The starting design is a nanobody modelled against a DUF1883 domain-containing protein from Pseudomonadota.

Target sequence: MKFLHTREHLEEGDVVVVQCSHQCNVRLTTDTNFSRFKQGGRHEYFGGFYKMLPARIAAPSTGYWNITIDIGGGSATITHSINIIRNS

Starting nanobody: QVQLQESGGGLVQPGSSLRLSCAASGFNFNTYAMHWVRQAPGKGPEWVSSISGFGDEINYATSVKGRFSISRDNPSKTLYLQMNSLRPEDSAVYYCARARGNSHGPGDGGFEYRGQGTQVTVSS

Predicted structure:
Amino acid sequence: MKFLHTREHLEEGDVVVVQCSHQCNVRLTTDTNFSRFKQGGRHEYFGGFYKMLPARIAAPSTGYWNITIDIGGGSATITHSINIIRNS
Amino acid sequence: QVQLQESGGGLVQPGSSLRLSCAASGFNFNTYAMHWVRQAPGKGPEWVSSISGFGDEINYATSVKGRFSISRDNPSKTLYLQMNSLRPEDSAVYYCARARGNSHGPGDGGFEYRGQGTQVTVSS
Repeated sequence: MKFLHTREHLEEGDVVVVQCSHQCNVRLTTDTNFSRFKQGGRHEYFGGFYKMLPARIAAPSTGYWNITIDIGGGSATITHSINIIRNS
Repeated sequence: QVQLQESGGGLVQPGSSLRLSCAASGFNFNTYAMHWVRQAPGKGPEWVSSISGFGDEINYATSVKGRFSISRDNPSKTLYLQMNSLRPEDSAVYYCARARGNSHGPGDGGFEYRGQGTQVTVSS
């Protein structure tokens, strides 16, 4: 499945703000769960499908987090931005 | 420790409204999507509704869409379910929950329950 990805160091309470040209899945995952996501397996994540943008997801803990954006398949070109509001 | 305490249930007639509340403590409430799940006697749990951590994504089961409204107040760590046009089929114990894996979608498996639930009974 095609997806956009960035890995960011976040502190607990930082807010990931995602703008997207399409309704999309926005997921925040640990490295372990990102590996499961890439393999097509069950995985735990914060977020999900957003009908209304921007999406906002608070980092649940300090550490590296994987931010992924996808439209569930297809070939549409999407434009996006990821902004992080640092609150800690 | 995570605590969730449901309230606001009761015995009402069909067509009535009720507002359920869920008081949360012991975790960073605004980072977690929250869910309402109900269980009628002799049936398995039925997912009702979800709301994302900031309240910007809301989903409903088809059986309640248009009648129920989920909301949250993050400063007071409280989740709500406004139930309008109640039907006998809505009778159940209602629980608030965090989803395993913390998604706001219905599809990722079981829920973590911490409260006793609140009974809603709609008598014909």

Numbering runs sequentially along each chain and follows no antibody scheme. In the binder's CDR2, F54 lies on target strand residues V15, R56, I57 and A58, D56 pairs with target R56, and E57, I58 and N59 gather around target K51. In CDR1, T31 meets target A58 and Y32 meets target F46. CDR3 residues N102, S103 and H104 follow the target from Y45 to Y50.

All structures and binding changes here are computed predictions, unconfirmed by experiment. Each mutant is made from, and compared with, the incumbent, the best design so far.

## S103→P

What does S103→P do in CDR3?

Result: Predicted binding is weaker, and the starting design remains the incumbent. S103 rests against target Y45, but the mutant cannot be placed reliably on the target. Proline restricts the backbone and may bend the loop unfavorably here.

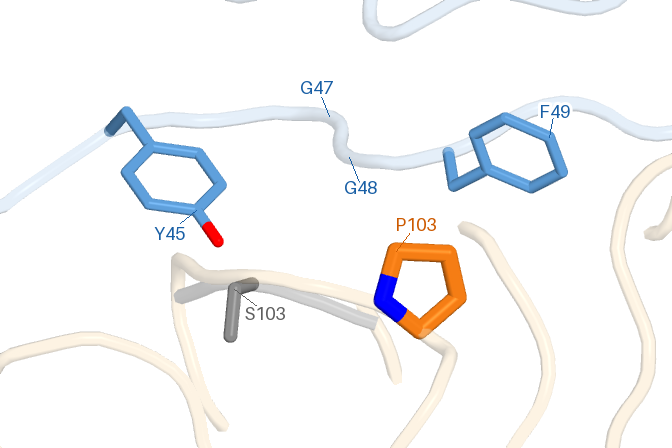
S103→P is overlaid on the incumbent's pose, with the old side chain gray, the new one orange and target Y45, G47, G48 and F49 blue. Only one of the repeated predictions is pictured each time, with dashes for its possible hydrogen bonds; the text counts only contacts that most of the models share.

## N28→K

How does the design fare with N28→K in CDR1?

Result: The mutant has stronger predicted binding and becomes the incumbent. N28 only grazes E12, in a target loop, whereas K28 lies against it and forms a salt bridge. Lysine's reach and positive charge probably suit this acidic neighbor.

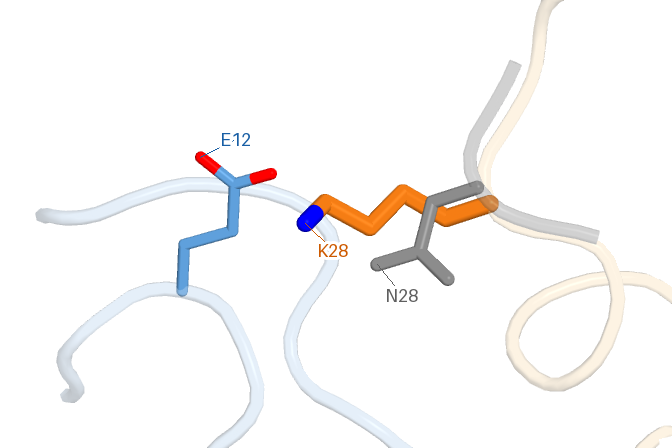
N28→K is shown beside target E12.

## E57→M

What follows from E57→M in CDR2?

Result: Predicted binding is much weaker, so E57 stays. The glutamate lies against target F49, Y50 and K51, hydrogen-bonding to the backbone of K51 and pairing with its charge. The mutant's position is uncertain, but methionine has no carboxylate to reproduce those polar contacts, which may explain the loss.

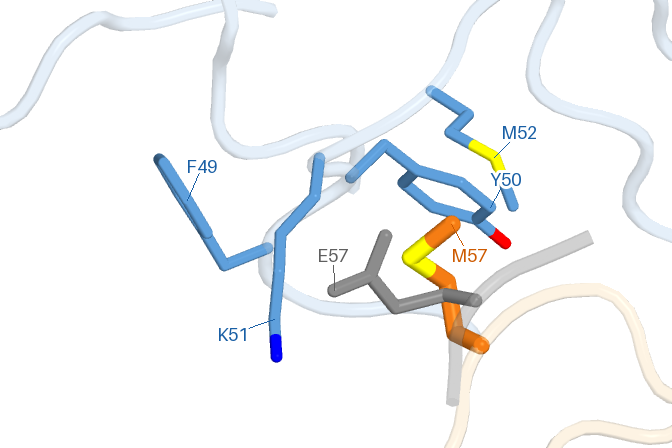
E57→M appears with target F49, Y50, K51 and M52.

## N102→L

What is the effect of N102→L in CDR3?

Result: The mutation weakens predicted binding and is dropped. N102 contacts target F46, while leucine contacts the adjacent Y45 instead. A more hydrophobic side chain apparently does not make up for the change of partner.

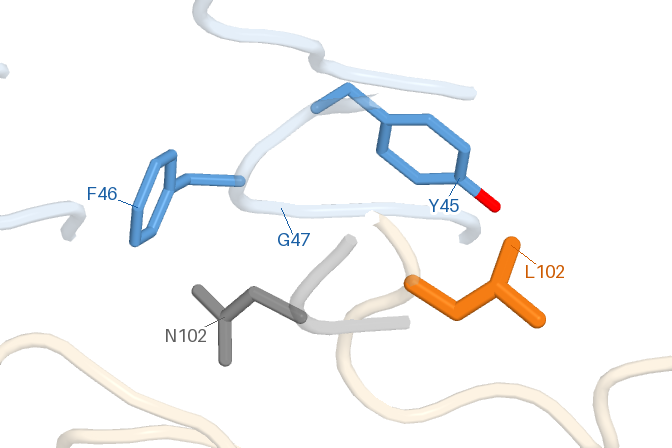
N102→L is drawn with target Y45, F46 and G47.

## F54→G and G101→L

What happens when F54→G in CDR2 accompanies G101→L in CDR3?

Result: Together they make predicted binding far weaker, and neither is kept. In the incumbent, F54 covers its strand patch and makes a backbone hydrogen bond to target R56, while G101 bonds backbone to backbone with target Y45. The mutant yields no dependable arrangement. Removing the ring, crowding CDR3, or both could be responsible.

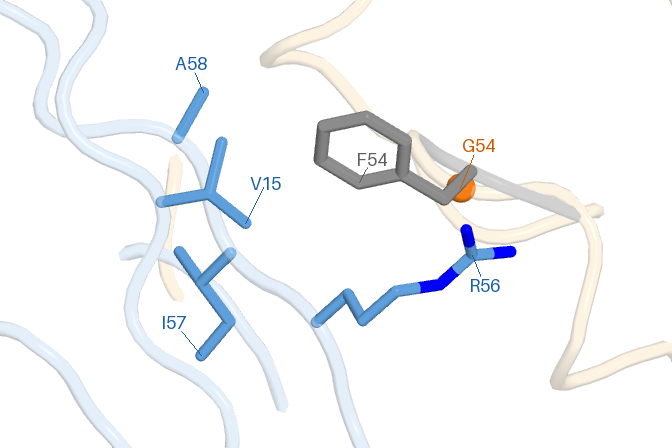
F54→G is superimposed on the incumbent's pose near target V15, R56, I57 and A58.

## D56→R

How does the interface respond to D56→R in CDR2?

Result: Predicted binding is much weaker, leaving the incumbent unchanged. Binder D56 forms a salt bridge with target R56 and a hydrogen bond to its backbone. Where the mutant sits is unresolved, but exchanging an attractive charge pair for neighboring positive charges is a likely cost.

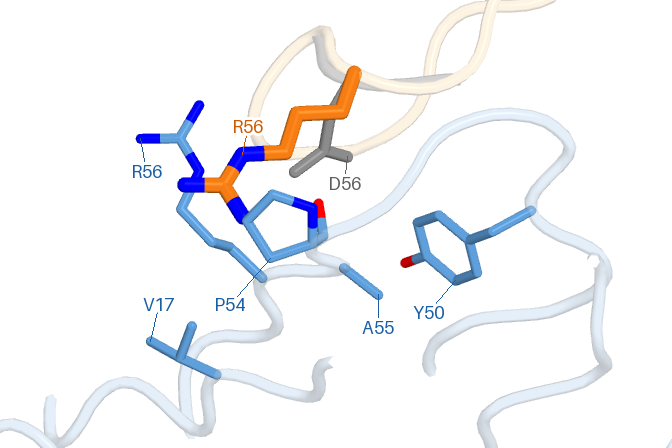
D56→R is laid onto the incumbent's pose among target V17, Y50, P54, A55 and R56.

## F54→Y and N59→D

What do F54→Y and N59→D do together in CDR2?

Result: The pair gives far weaker predicted binding and is set aside. F54 sits on target V15, R56, I57 and A58, and N59 hydrogen-bonds to target K51. No trustworthy placement emerges for the mutant. Tyrosine's hydroxyl may fit the largely nonpolar patch poorly, but its effect cannot be separated from that of the new aspartate.

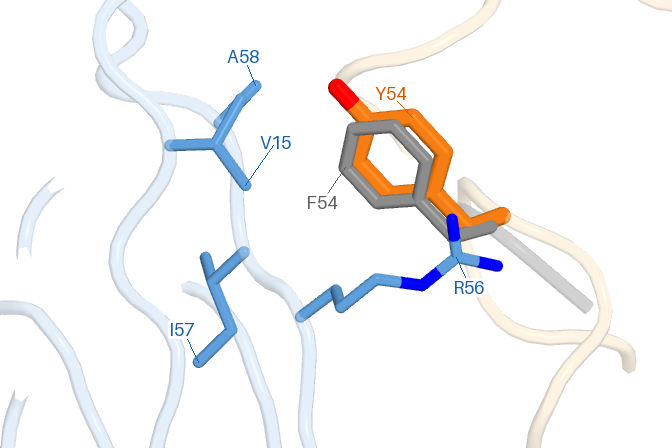
F54→Y is shown with target V15, R56, I57 and A58.

## K28→S

What comes of K28→S in CDR1?

Result: Predicted binding is weaker, so K28 is retained. Serine loses the salt bridge to target E12 and hardly reaches that residue, much like the original asparagine. Both comparisons suggest that a short, neutral side chain gains little from this acid.

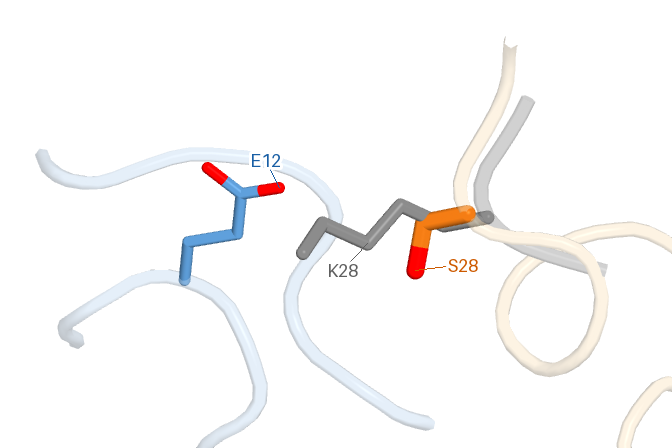
K28→S appears next to target E12.

## T31→V

How does T31→V in CDR1 compare?

Result: Predicted binding is much stronger, and this mutant takes over as the incumbent. T31, which by this stage rests on target F46 and P60, gives way to a valine with the same partners, so the contacts alone do not explain the gain. Valine replaces threonine's hydroxyl with a methyl group, plausibly a better match for these nonpolar rings.

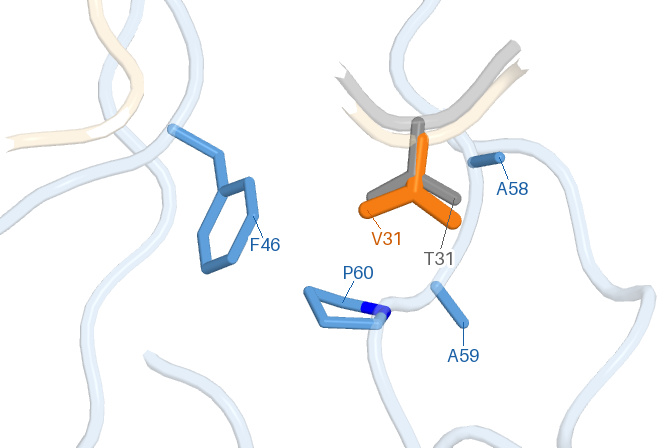
T31→V is drawn among target F46, A58, A59 and P60.

## F54→V

What does F54→V change in CDR2?

Result: It makes predicted binding much weaker, and F54 stays. Valine still touches target R56 but loses the backbone hydrogen bond to it, along with contact with target V15, I57 and A58. Binder D56 also leaves target Y50, although E57 gains a hydrogen bond to the backbone of target M52. Valine seems too short to span the patch.

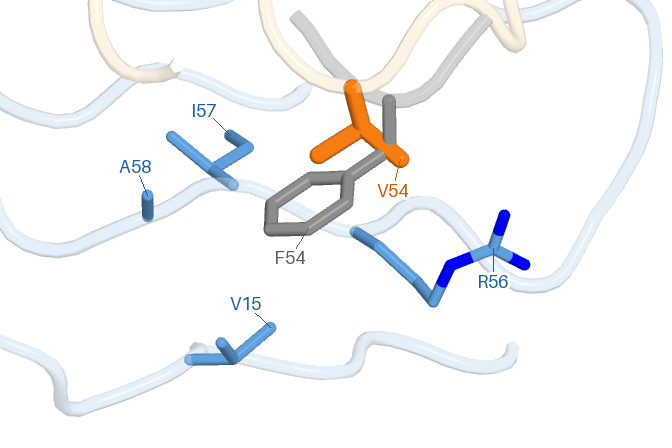
F54→V is pictured with target V15, R56, I57 and A58.

## H104→P

Where does H104→P in CDR3 leave the design?

Result: Predicted binding is far weaker, and the incumbent stands. H104 nestles against target G47, G48 and Y50. Its side chain hydrogen-bonds to the target backbone at G47 and F49, and its own backbone also bonds to G47. The mutant has no clear docking position. Proline lacks both the imidazole ring and a backbone NH, so it probably cannot sustain this network.

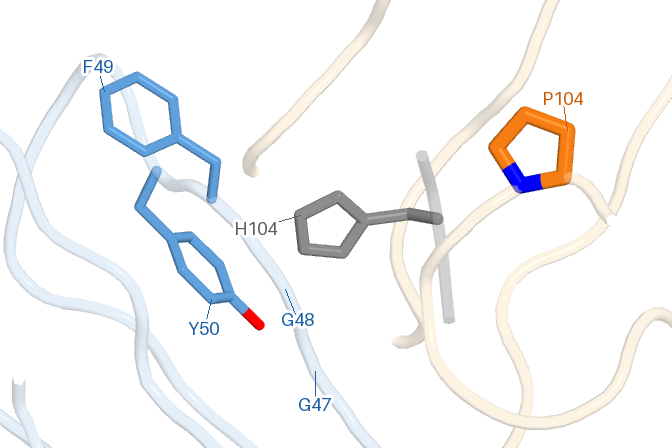
H104→P is overlaid on the incumbent's pose beside target G47, G48, F49 and Y50.

## H104→G

What happens with H104→G?

Result: Much weaker predicted binding rules this mutant out. Glycine keeps no consistent contact with the target, giving up histidine's packing and hydrogen bonds, and binder S103 loses touch with target Y45. Since flexible glycine and rigid proline both fare poorly, the missing histidine side chain is a likely common cause.

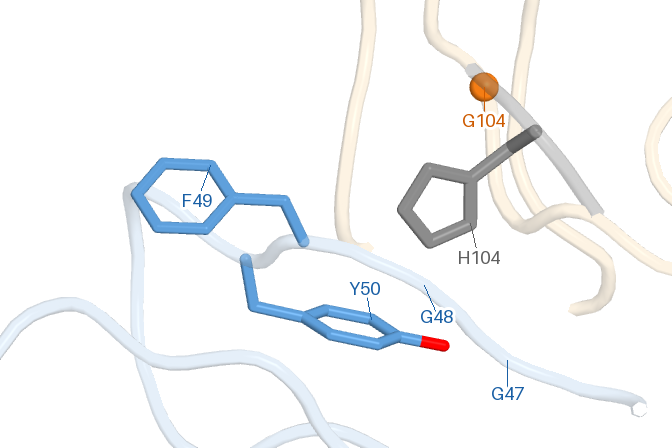
H104→G appears with target G47, G48, F49 and Y50.

## F54→R

How does F54→R in CDR2 fare?

Result: Predicted binding is far weaker, and the mutation is discarded. The modelling cannot settle on a complex, so arginine's contacts are unknown. A positive charge is probably ill suited to the site F54 occupies, among the target's nonpolar V15, I57 and A58 and beside its positive R56.

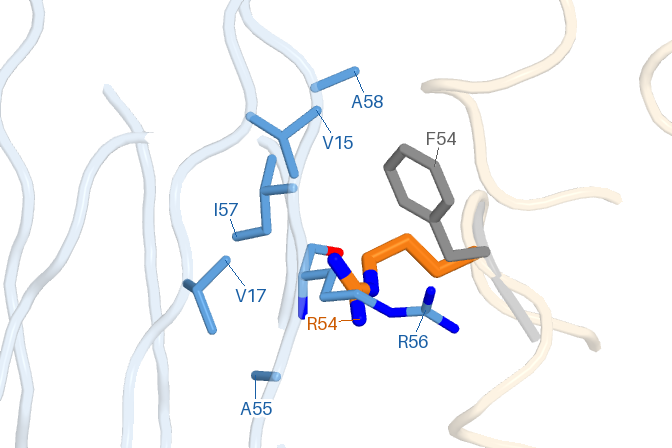
F54→R is superimposed on the incumbent's pose with target V15, V17, A55, R56, I57 and A58.

## E57→Q

What is the effect of E57→Q in CDR2?

Result: The mutant's predicted binding is much weaker, so E57 remains. Glutamine keeps contact with target Y50 and K51 and hydrogen-bonds to the backbone of K51 and M52, but the K51 salt bridge and F49 contact disappear. Binder F54 and D56 lose hydrogen bonds to target R56, and D56 leaves target Y50. Binder N102 gains packing and a hydrogen bond with target Y45, evidently without compensating. Taken with the methionine mutant, this suggests that the negative charge helps seat CDR2.

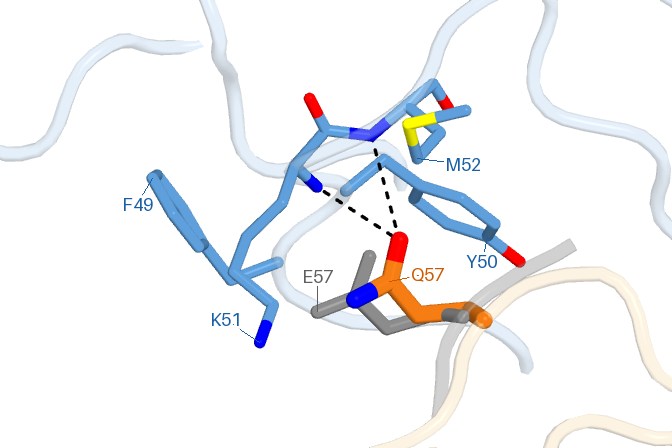
E57→Q is shown beside target F49, Y50, K51 and M52.

## G101→P and N102→G

What do G101→P and N102→G do together in CDR3?

Result: Predicted binding is stronger, and both mutations pass into the new incumbent. G101 only skims target E44, Y45 and F46 in the preceding model, whereas P101 rests on F46. G102 gives up asparagine's contact with target F46 and forms a backbone-to-backbone hydrogen bond with target Y45, which binder S103 no longer lies against. Proline may supply packing while glycine lets the loop turn, but neither mutation is tested alone.

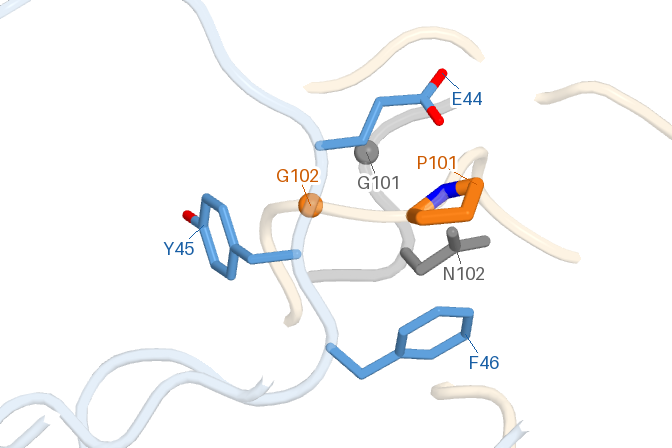
G101→P and N102→G are drawn with target E44, Y45 and F46.

## F54→L

What follows from F54→L in CDR2?

Result: Leucine gives weaker predicted binding and is not adopted. It preserves the contacts with target V15, R56, I57 and A58 and the backbone hydrogen bond to R56, though binder D56 loses contact with target A55. Leucine appears to cover the patch better than valine does, yet less well than a broad, flat phenyl ring.

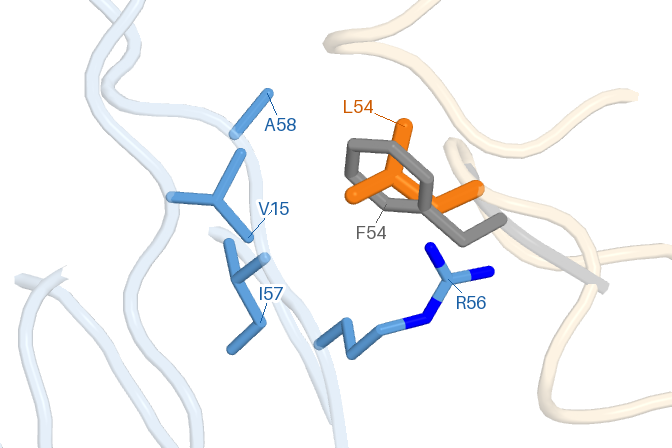
F54→L appears among target V15, R56, I57 and A58.

## D56→W and H104→Q

How does the design respond to D56→W in CDR2 with H104→Q in CDR3?

Result: Predicted binding is much weaker, and neither mutation is kept. Tryptophan lies against target M52 and R56 without aspartate's salt bridge or hydrogen bond. Glutamine leaves histidine's site along target G47 to Y50 to touch and hydrogen-bond to Y45. Binder F54 loses its hydrogen bond to target R56, while E57 loses target F49 and the K51 salt bridge but gains a bond to the M52 backbone. Either mutation could drive this broad rearrangement.

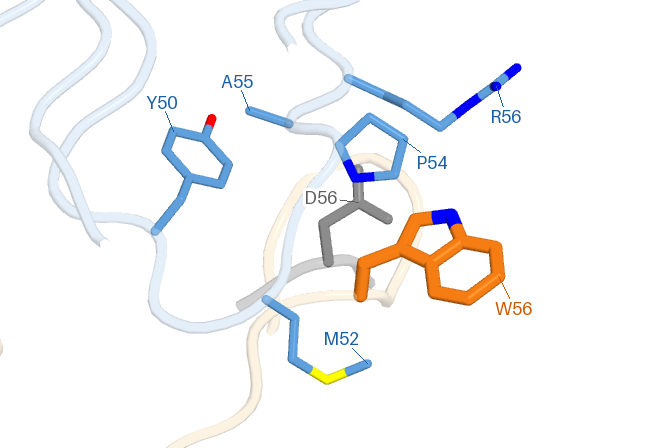
D56→W is pictured with target Y50, M52, P54, A55 and R56.

## The final design

The best design overall carries N28→K, T31→V, G101→P and N102→G. Its interface is modelled with confidence, and its predicted binding is much stronger than that of the starting design.

Final sequence: QVQLQESGGGLVQPGSSLRLSCAASGFKFNVYAMHWVRQAPGKGPEWVSSISGFGDEINYATSVKGRFSISRDNPSKTLYLQMNSLRPEDSAVYYCARARPGSHGPGDGGFEYRGQGTQVTVSS

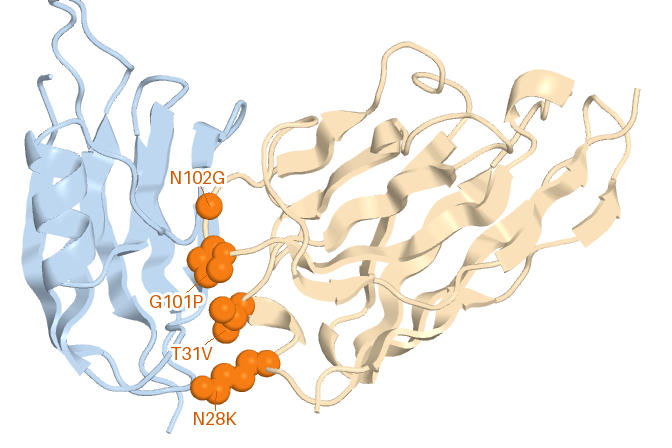
The whole final complex shows the target in pale blue and the binder in pale orange, with side chains that differ from the start as orange spheres.

## What this target wants from a binder

The predictions favor an interface carried by binder positions 54, 56, 57 and 104. Position 54 needs a large nonpolar side chain for the target's strand patch, with phenylalanine the best tried. Acidic D56 and E57 complement target R56 and K51, and H104 supplies a ring that both packs and hydrogen-bonds along target G47 to Y50.

Around this core, the models prefer lysine at binder position 28 to reach target E12, nonpolar valine at 31 against target F46 and P60, and the P101 and G102 pair beside target Y45 and F46.

They disfavor a small or positively charged residue at binder position 54, charge reversal at 56, neutral replacements at 57 and removal of the histidine at 104. Serine at 28, leucine at 54 or 102, and proline at 103 carry smaller predicted costs.